The target is an alpha/beta hydrolase fold protein from Pentapetalae, a group of flowering plants. Its site is a largely helical surface, bordered by loops, that mixes hydrophobic and charged side chains.

Target sequence: MEYVNSECYEGGFDVKDIEQLFSSIESNYDGWASFFPSVVIDKNDLESVQAFENCLKRMKPEIGLSTAKAVFLCDYRDILEKVVVPCTIVQTTNDIVVPLSVVEYMKKMIKGESTIEMIDTVGHFPQLTAPLQFLDIFDRVMNTSESLIE

Starting minibinder, 63 residues: RSLAEPARDYIARLLATIRDPRDRRLLRRIDRRIVRRDRRGPLSPSEAVRFAGRLLEIGGRNQ

Predicted starting complex, target first:
Amino acid sequence: MEYVNSECYEGGFDVKDIEQLFSSIESNYDGWASFFPSVVIDKNDLESVQAFENCLKRMKPEIGLSTAKAVFLCDYRDILEKVVVPCTIVQTTNDIVVPLSVVEYMKKMIKGESTIEMIDTVGHFPQLTAPLQFLDIFDRVMNTSESLIE
Amino acid sequence: RSLAEPARDYIARLLATIRDPRDRRLLRRIDRRIVRRDRRGPLSPSEAVRFAGRLLEIGGRNQ
């Protein structure tokens, strides 16, 4: 129970709502696997959406549910203060999973130098939906000799 | 705006297969609520989770 992430972020999840979602995923994993990829990936990138849906459907439902819990309940707040290396935070312009207020909080709490790079795409996976823009950022960051924190 | 589109697309997929008249009416009601809510700005994460849970529940009982 160490990963409750609804307490101090604007736009965080209500615990009651997230618990209901997990119950619904447990009872209808196929529906979840059909629905979730279009939420987190640009729905117009049909190939990426279908690939993620196929990936979720190949998972055993219990593993898929456990993964969803890890994603929605993860709380990294106590780690952020320990990050002293230079960091680049890559954010898309429209990400339902991680709103901009969360990214701004991360930048505030990281002890080392941090920058925010925006990619003009929709969803939580810019490496899939906008790979050329993501690679441009990665190349620039690596050429300044800093490790990219993922 | 774009966060509402996946929910509406999923409702359309459910309406293509679900025959129960009560659940079909409920899905159409939810769709209208999403459209009206989306006009006021992006759905919050909590709102999106609530809609997702409800849609999955309806889909699950009509398997």
């Amino acid at each position: 129970m160490e990963y409750v992430n609804s307490e101090c972020y604007e736009g965080g999840f209500d615990v009651k709502d997230i618990e209901q979602l997990f119950s619904s995923i447990e009872s209808n994993y196929d529906g979840w696997a059909s629905f979730f990829p279009s939420v987190v990936i640009d729905k117009n990138d049909l190939e990426s959406v279908q690939a993620f849906e196929n990936c979720l459907k190949r998972m055993k439902p219990e593993i898929g549910l456990s993964t969803a819990k890890a994603v929605f309940l993860c709380d990294y707040r106590d780690i952020l203060e320990k990050v002293v290396v230079p960091c680049t935070i890559v954010q898309t312009t429209n990400d339902i999973v991680v709103p901009l207020s969360v990214v701004e909080y991360m930048k505030k709490m990281i002890k080392g130098e941090s920058t925010i790079e925006m990619i003009d795409t929709v969803g939580h996976f810019p490496q899939l939906t906008a790979p050329l823009q993501f690679l441009d950022i990665f190349d620039r960051v690596m050429n300044t000799s800093e490790s990219l924190i993922e | 705006r774009s966060l509402a589109e996946p929910a509406r697309d999923y409702i359309a997929r459910l309406l293509a297969t679900i025959r129960d008249p009560r659940d079909r009416r409920l899905l159409r009601r939810i769709d209208r609520r999403i459209v009206r809510r989306d006009r006021r700005g992006p759905l919050s994460p909590s709102e999106a989770v609530r809609f997702a849970g409800r849609l999955l529940e309806i889909g699950g009982r009509n398997q």

The binder's first helix lies along target Phe35, Ser38 and Val39, and its third runs from target Phe13 past Leu21 to Trp32. All structures and binding effects here are computational predictions, with no experimental measurement behind them. Each variant mutates the template, the best binder so far, and is compared with it.

If A7R, D9E and R50E are introduced, binding is predicted to weaken. The variant cannot be placed reliably on the target. In the template, Ala7 grazes target Phe35, while Asp9 and Arg50 form salt bridges with target Lys43 and Asp17. Glu50 would face Asp17 with a like charge, a plausible cause, though the mutations are not separated.

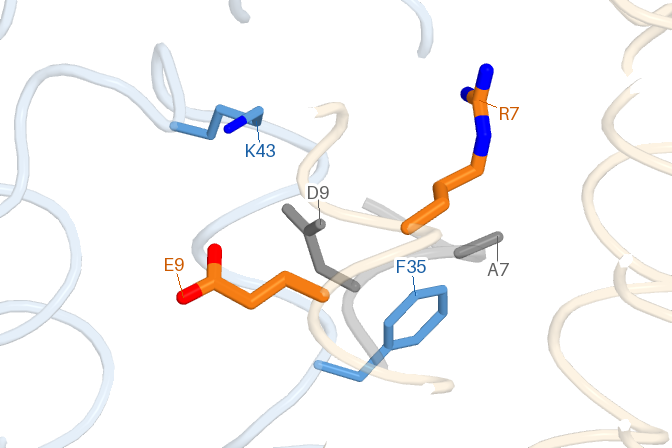
A7R and D9E, laid onto the template's pose, near target Phe35 and Lys43, with old side chains gray, new ones orange and target residues blue. Only one of the repeated predictions is pictured each time, with dashes for its possible hydrogen bonds; the description keeps to bonds found in a majority of the models.

For Y10L, S46K and V49Y, predicted binding deteriorates, and no dependable pose emerges. Binder Tyr10 rests on target Gly31 and Phe35, Ser46 skims the loop around target Phe13, and Val49 nestles among target Phe13, Asp17, Ile18 and Leu21. Tyrosine may be too large for that hollow, and leucine may cover less of Phe35.

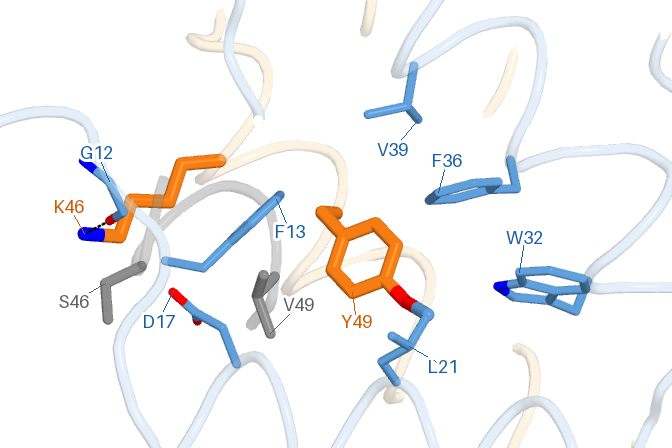
V49Y and S46K with target Gly12, Phe13, Asp17, Leu21 and Trp32.

Predicted affinity for the S44T, V49I and G53A variant goes up, making it the template. Ala53 keeps the glycine's backbone hydrogen bond to target Ser24 and adds contact with target Gln20; alanine also generally stabilizes a helix. Ile49 sits much as valine did, though without touching target Ile18, and position 44 makes no lasting contact either way. Added packing and a steadier helix may share the credit.

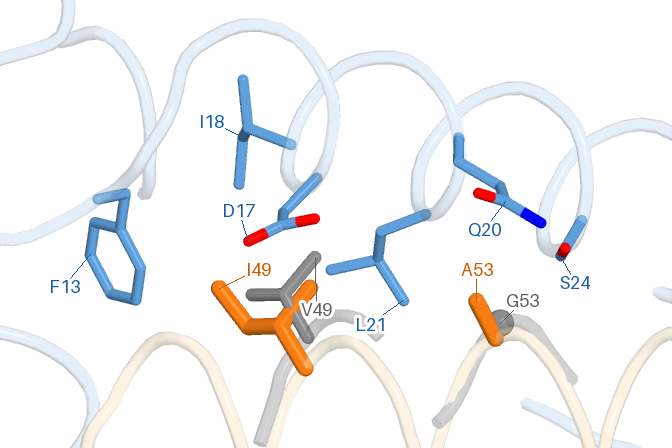
V49I and G53A with target Phe13, Asp17, Ile18, Gln20, Leu21 and Ser24.

The computed affinity of the S46F variant, set against the template, comes out behind, with no trustworthy pose. Ser46 only brushes target Gly12, Phe13, Asp14 and Asp17. This lone mutation suggests that the tight, partly acidic edge of the site poorly accommodates a large hydrophobic ring.

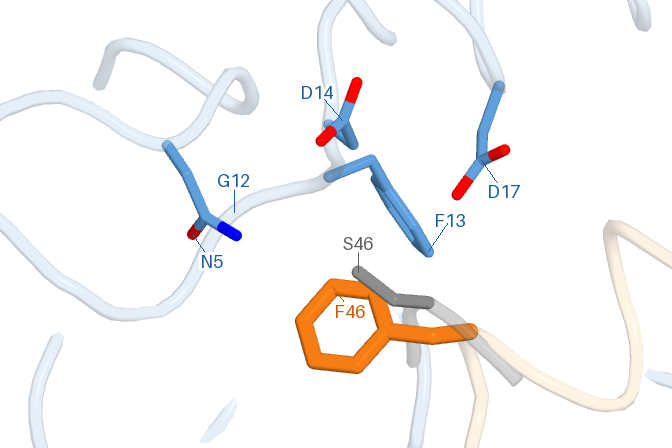
S46F with target Gly12, Phe13, Asp14 and Asp17.

With R1M, A7L and A52I, binding is expected to improve, and all three are carried forward. Leu7 presses against target Phe35, which alanine hardly reached, and Ile52 meets the same ring with more hydrophobic surface than Ala52 offered. Met1 keeps the arginine's contact with target Val122 and adds packing and a backbone hydrogen bond at target Asn94. Binder Ser46 also gains a backbone hydrogen bond with target Gly12. Better burial of Phe35 is a reasonable explanation, but it is not isolated.

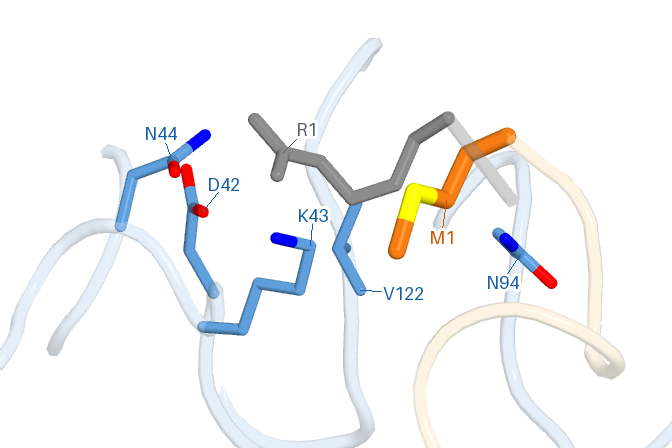
R1M with target Lys43, Asn94 and Val122.

Next is A48L, for which modelled binding improves, so Leu48 joins the template. The side chain trades a faint touch on target Ile96 for one on target Phe35, and the bond between binder Ser46 and target Gly12 disappears. Leucine suits these nonpolar surroundings, but such light contacts do not explain the gain.

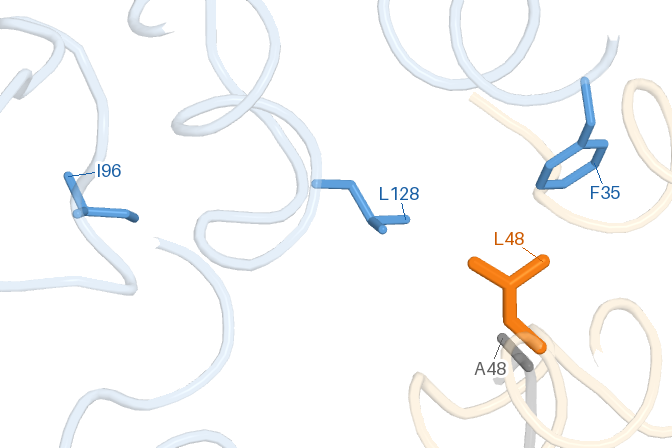
A48L with target Phe35, Ile96 and Leu128.

Predicted affinity for the P6L, Y10R and R50I variant goes down sharply, and its position on the target is uncertain. Pro6 normally fits against target Ser38 and Val39. Arg10 would replace an aromatic ring with a charge beside target Phe35, and Ile50 cannot form the salt bridge to target Asp17. Any of these could contribute.

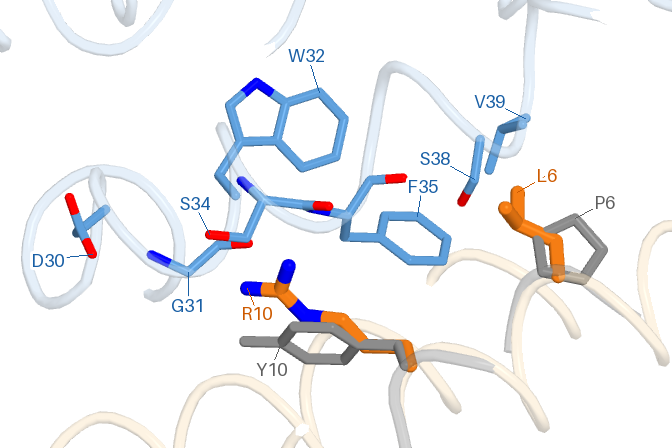
Y10R and P6L, laid onto the template's pose, with target Gly31, Phe35, Ser38 and Val39.

The P6A, I49V and Q63R variant comes out far behind the template in computed affinity. Ala6 only grazes target Phe35 and Val39, giving up proline's snug fit, and binder Glu5 leaves target Lys43. Val49 reaches the same residues as isoleucine with less bulk. Arg63 exchanges a hydrogen bond to target Asn28 for a salt bridge to target Asp30. Binder Met1 and Ile52 pick up contacts, but these apparently fail to offset the losses.

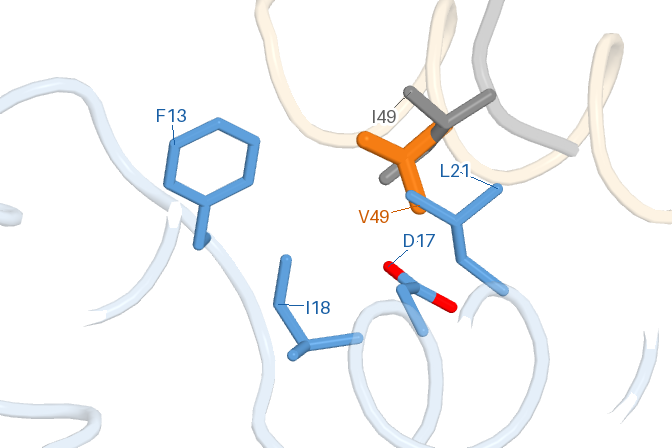
I49V with target Phe13, Asp17, Ile18 and Leu21.

If P45Y, I52Y and L56F are introduced, binding is predicted to weaken greatly. No reliable complex results. In the template, Pro45 lies on target Phe13, Ile52 on target Phe35, and Leu56 among target Ser24, Ile25, Gly31 and Trp32, with a backbone hydrogen bond to target Asn28. Three new rings on one helix face may be more than the surface can hold.

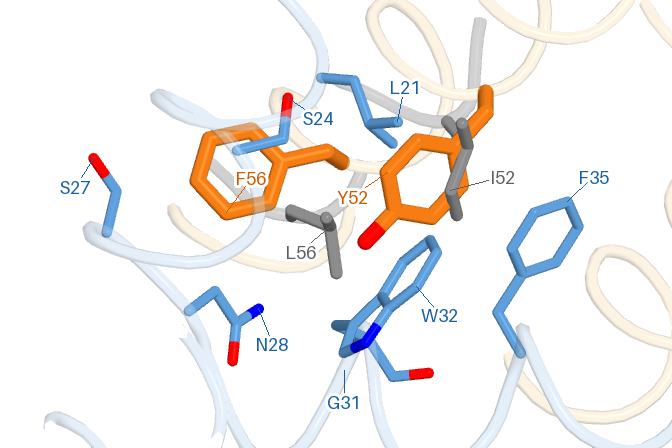
L56F and I52Y with target Leu21, Ser24, Asn28, Gly31, Trp32 and Phe35.

For L3H, modelled binding deteriorates. Leu3 has no persistent contact in this template, whereas His3 reaches target Ile96, and binder Ile52 gains target Leu21 and Trp32. However, binder Tyr10 loses target Gly31, and binder Arg13 loses its salt bridge to target Glu53. The histidine may shift the first helix, costing more than its new contact is worth.

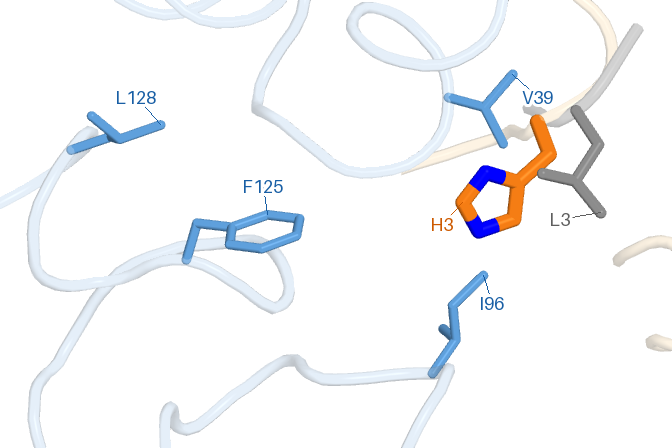
L3H with target Val39, Ile96, Phe125 and Leu128.

Predicted affinity for the P45L and E47D variant goes up, and it becomes the template. Leu45 covers target Phe13 as proline did, but with a longer hydrophobic side chain, while neither acid at position 47 holds a target contact. Binder Leu48 now settles against target Phe35 and Val39, so the pair may help by reseating the start of the third helix.

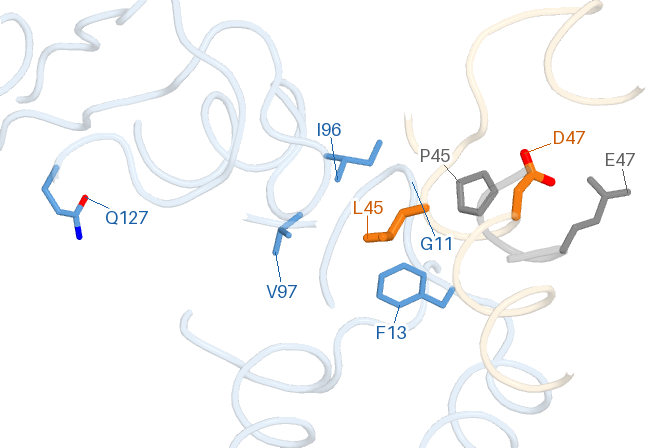
P45L and E47D with target Gly11, Phe13, Ile96 and Val97.

Set against this template, the D9A, L45F and L56S variant comes out far behind in expected affinity and has no credible pose. Ala9 cannot pair with target Lys43, and Phe45 brings a rigid ring to target Phe13. Small, polar Ser56 would probably leave the space beside target Ile25 and Trp32 underfilled.

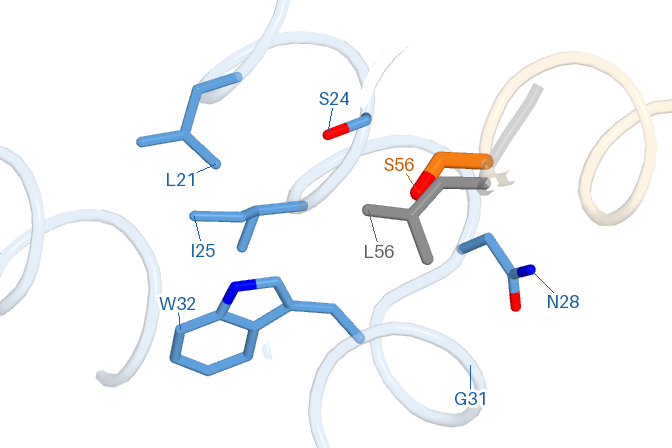
L56S with target Ser24, Ile25, Asn28, Gly31 and Trp32.

Introducing R13H, L48Y and L56M is predicted to weaken binding greatly, leaving the pose unresolved. Binder Arg13 hydrogen-bonds to the backbone of target Ser34 and pairs with target Glu53; histidine is shorter and mostly neutral. Tyr48 could crowd target Phe35 and Val39, and Met56 lacks leucine's branched shape. Their shares of the loss are unknown.

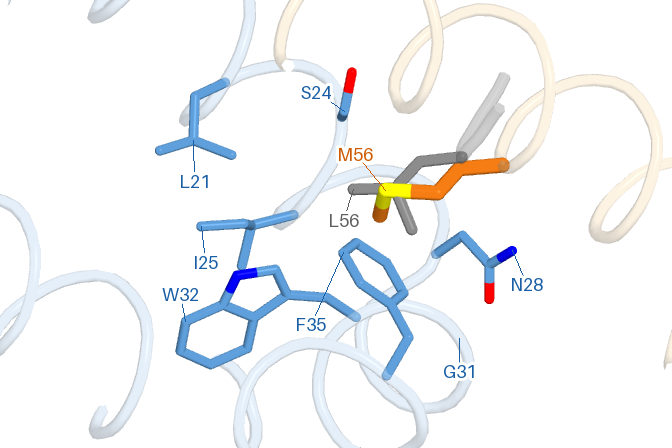
L56M with target Ser24, Ile25, Gly31, Trp32 and Phe35.

For L7Q, R13K and Q63Y, computed binding deteriorates severely, again without a firm pose. Gln7 puts a polar amide where leucine covers target Phe35. Lys13 keeps the charge but lacks arginine's broad hydrogen-bonding group, which may be needed to span target Ser34 and Glu53. Tyr63 removes the amide at the position that bonds to target Asn28.

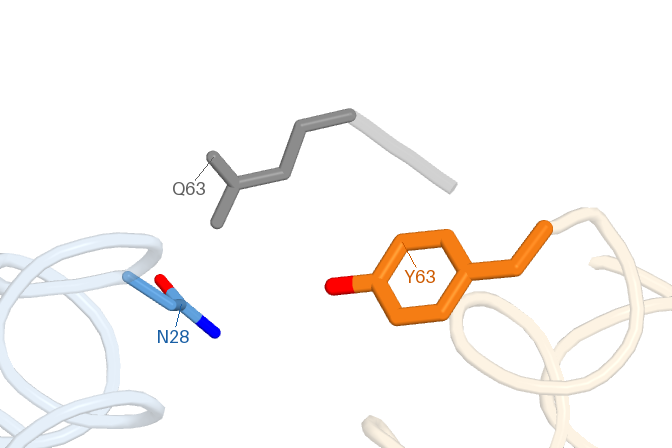
Q63Y, laid onto the template's pose, with target Asn28.

Predicted affinity for the L56F variant goes down sharply. Phe56 retains the backbone hydrogen bond to target Asn28 but loses target Ile25 and reaches target Phe35 instead. Further along, binder Leu48 loses target Val39, and binder Ile49 slips from target Phe13 and Ile18 toward Gln20. Binder Ser46 gains a hydrogen bond to target Asp17, while binder Arg13 nears the like-charged target Lys57. The ring seems to lever the third helix out of its seat, and this mutation alone suffices for a large loss.

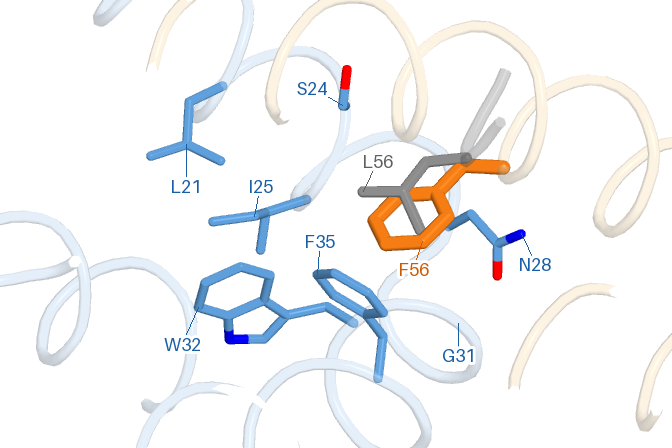
L56F with target Ser24, Ile25, Asn28, Gly31, Trp32 and Phe35.

The modelled affinity of the L7M, I52F and Q63Y variant comes out far behind the template's, and its placement is unreliable. Leu7 and Ile52 both bear on target Phe35, where flexible methionine and bulky phenylalanine may fit less well. Tyr63 again risks the hydrogen bond to target Asn28, so the cause remains ambiguous.

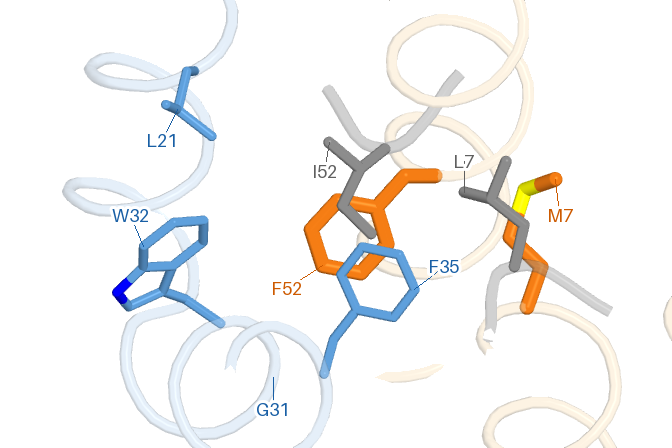
I52F and L7M with target Leu21, Gly31, Trp32 and Phe35.

The best design overall carries R1M, A7L, S44T, P45L, E47D, A48L, V49I, A52I and G53A. It is predicted to bind far better than the start, with a confidently modelled interface.

Final sequence: MSLAEPLRDYIARLLATIRDPRDRRLLRRIDRRIVRRDRRGPLTLSDLIRFIARLLEIGGRNQ

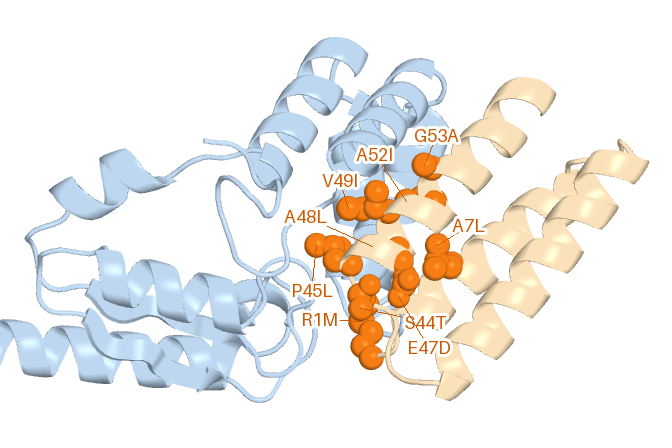
The final complex, target pale blue and binder pale orange, with side chains that differ from the start as orange spheres.

The predictions favor branched aliphatic side chains over this target's hydrophobic surface. Binder Leu7, Leu48 and Ile52 join Tyr10 around target Phe35, Leu45 covers target Phe13, Ile49 fills the hollow by target Ile18 and Leu21, and Leu56 fits beside target Ile25 and Trp32. Compact residues suit the closer approaches: Pro6 at target Ser38 and Val39, Ser46 at the loop, and Ala53 at target Gln20 and Ser24. Around these, the favored designs keep polar pairs: binder Asp9 with target Lys43, Arg13 with target Ser34 and Glu53, Arg50 with target Asp17, and Gln63 with target Asn28.

The clearest things to avoid, each tested alone, are phenylalanine at binder positions 46 and 56 and histidine at position 3. Aromatic rings at 45, 48, 49 or 52 and changes to the polar pairs also appear only in variants with weaker predicted binding, though always alongside other mutations. A new contact seems worthwhile only when both helices stay seated.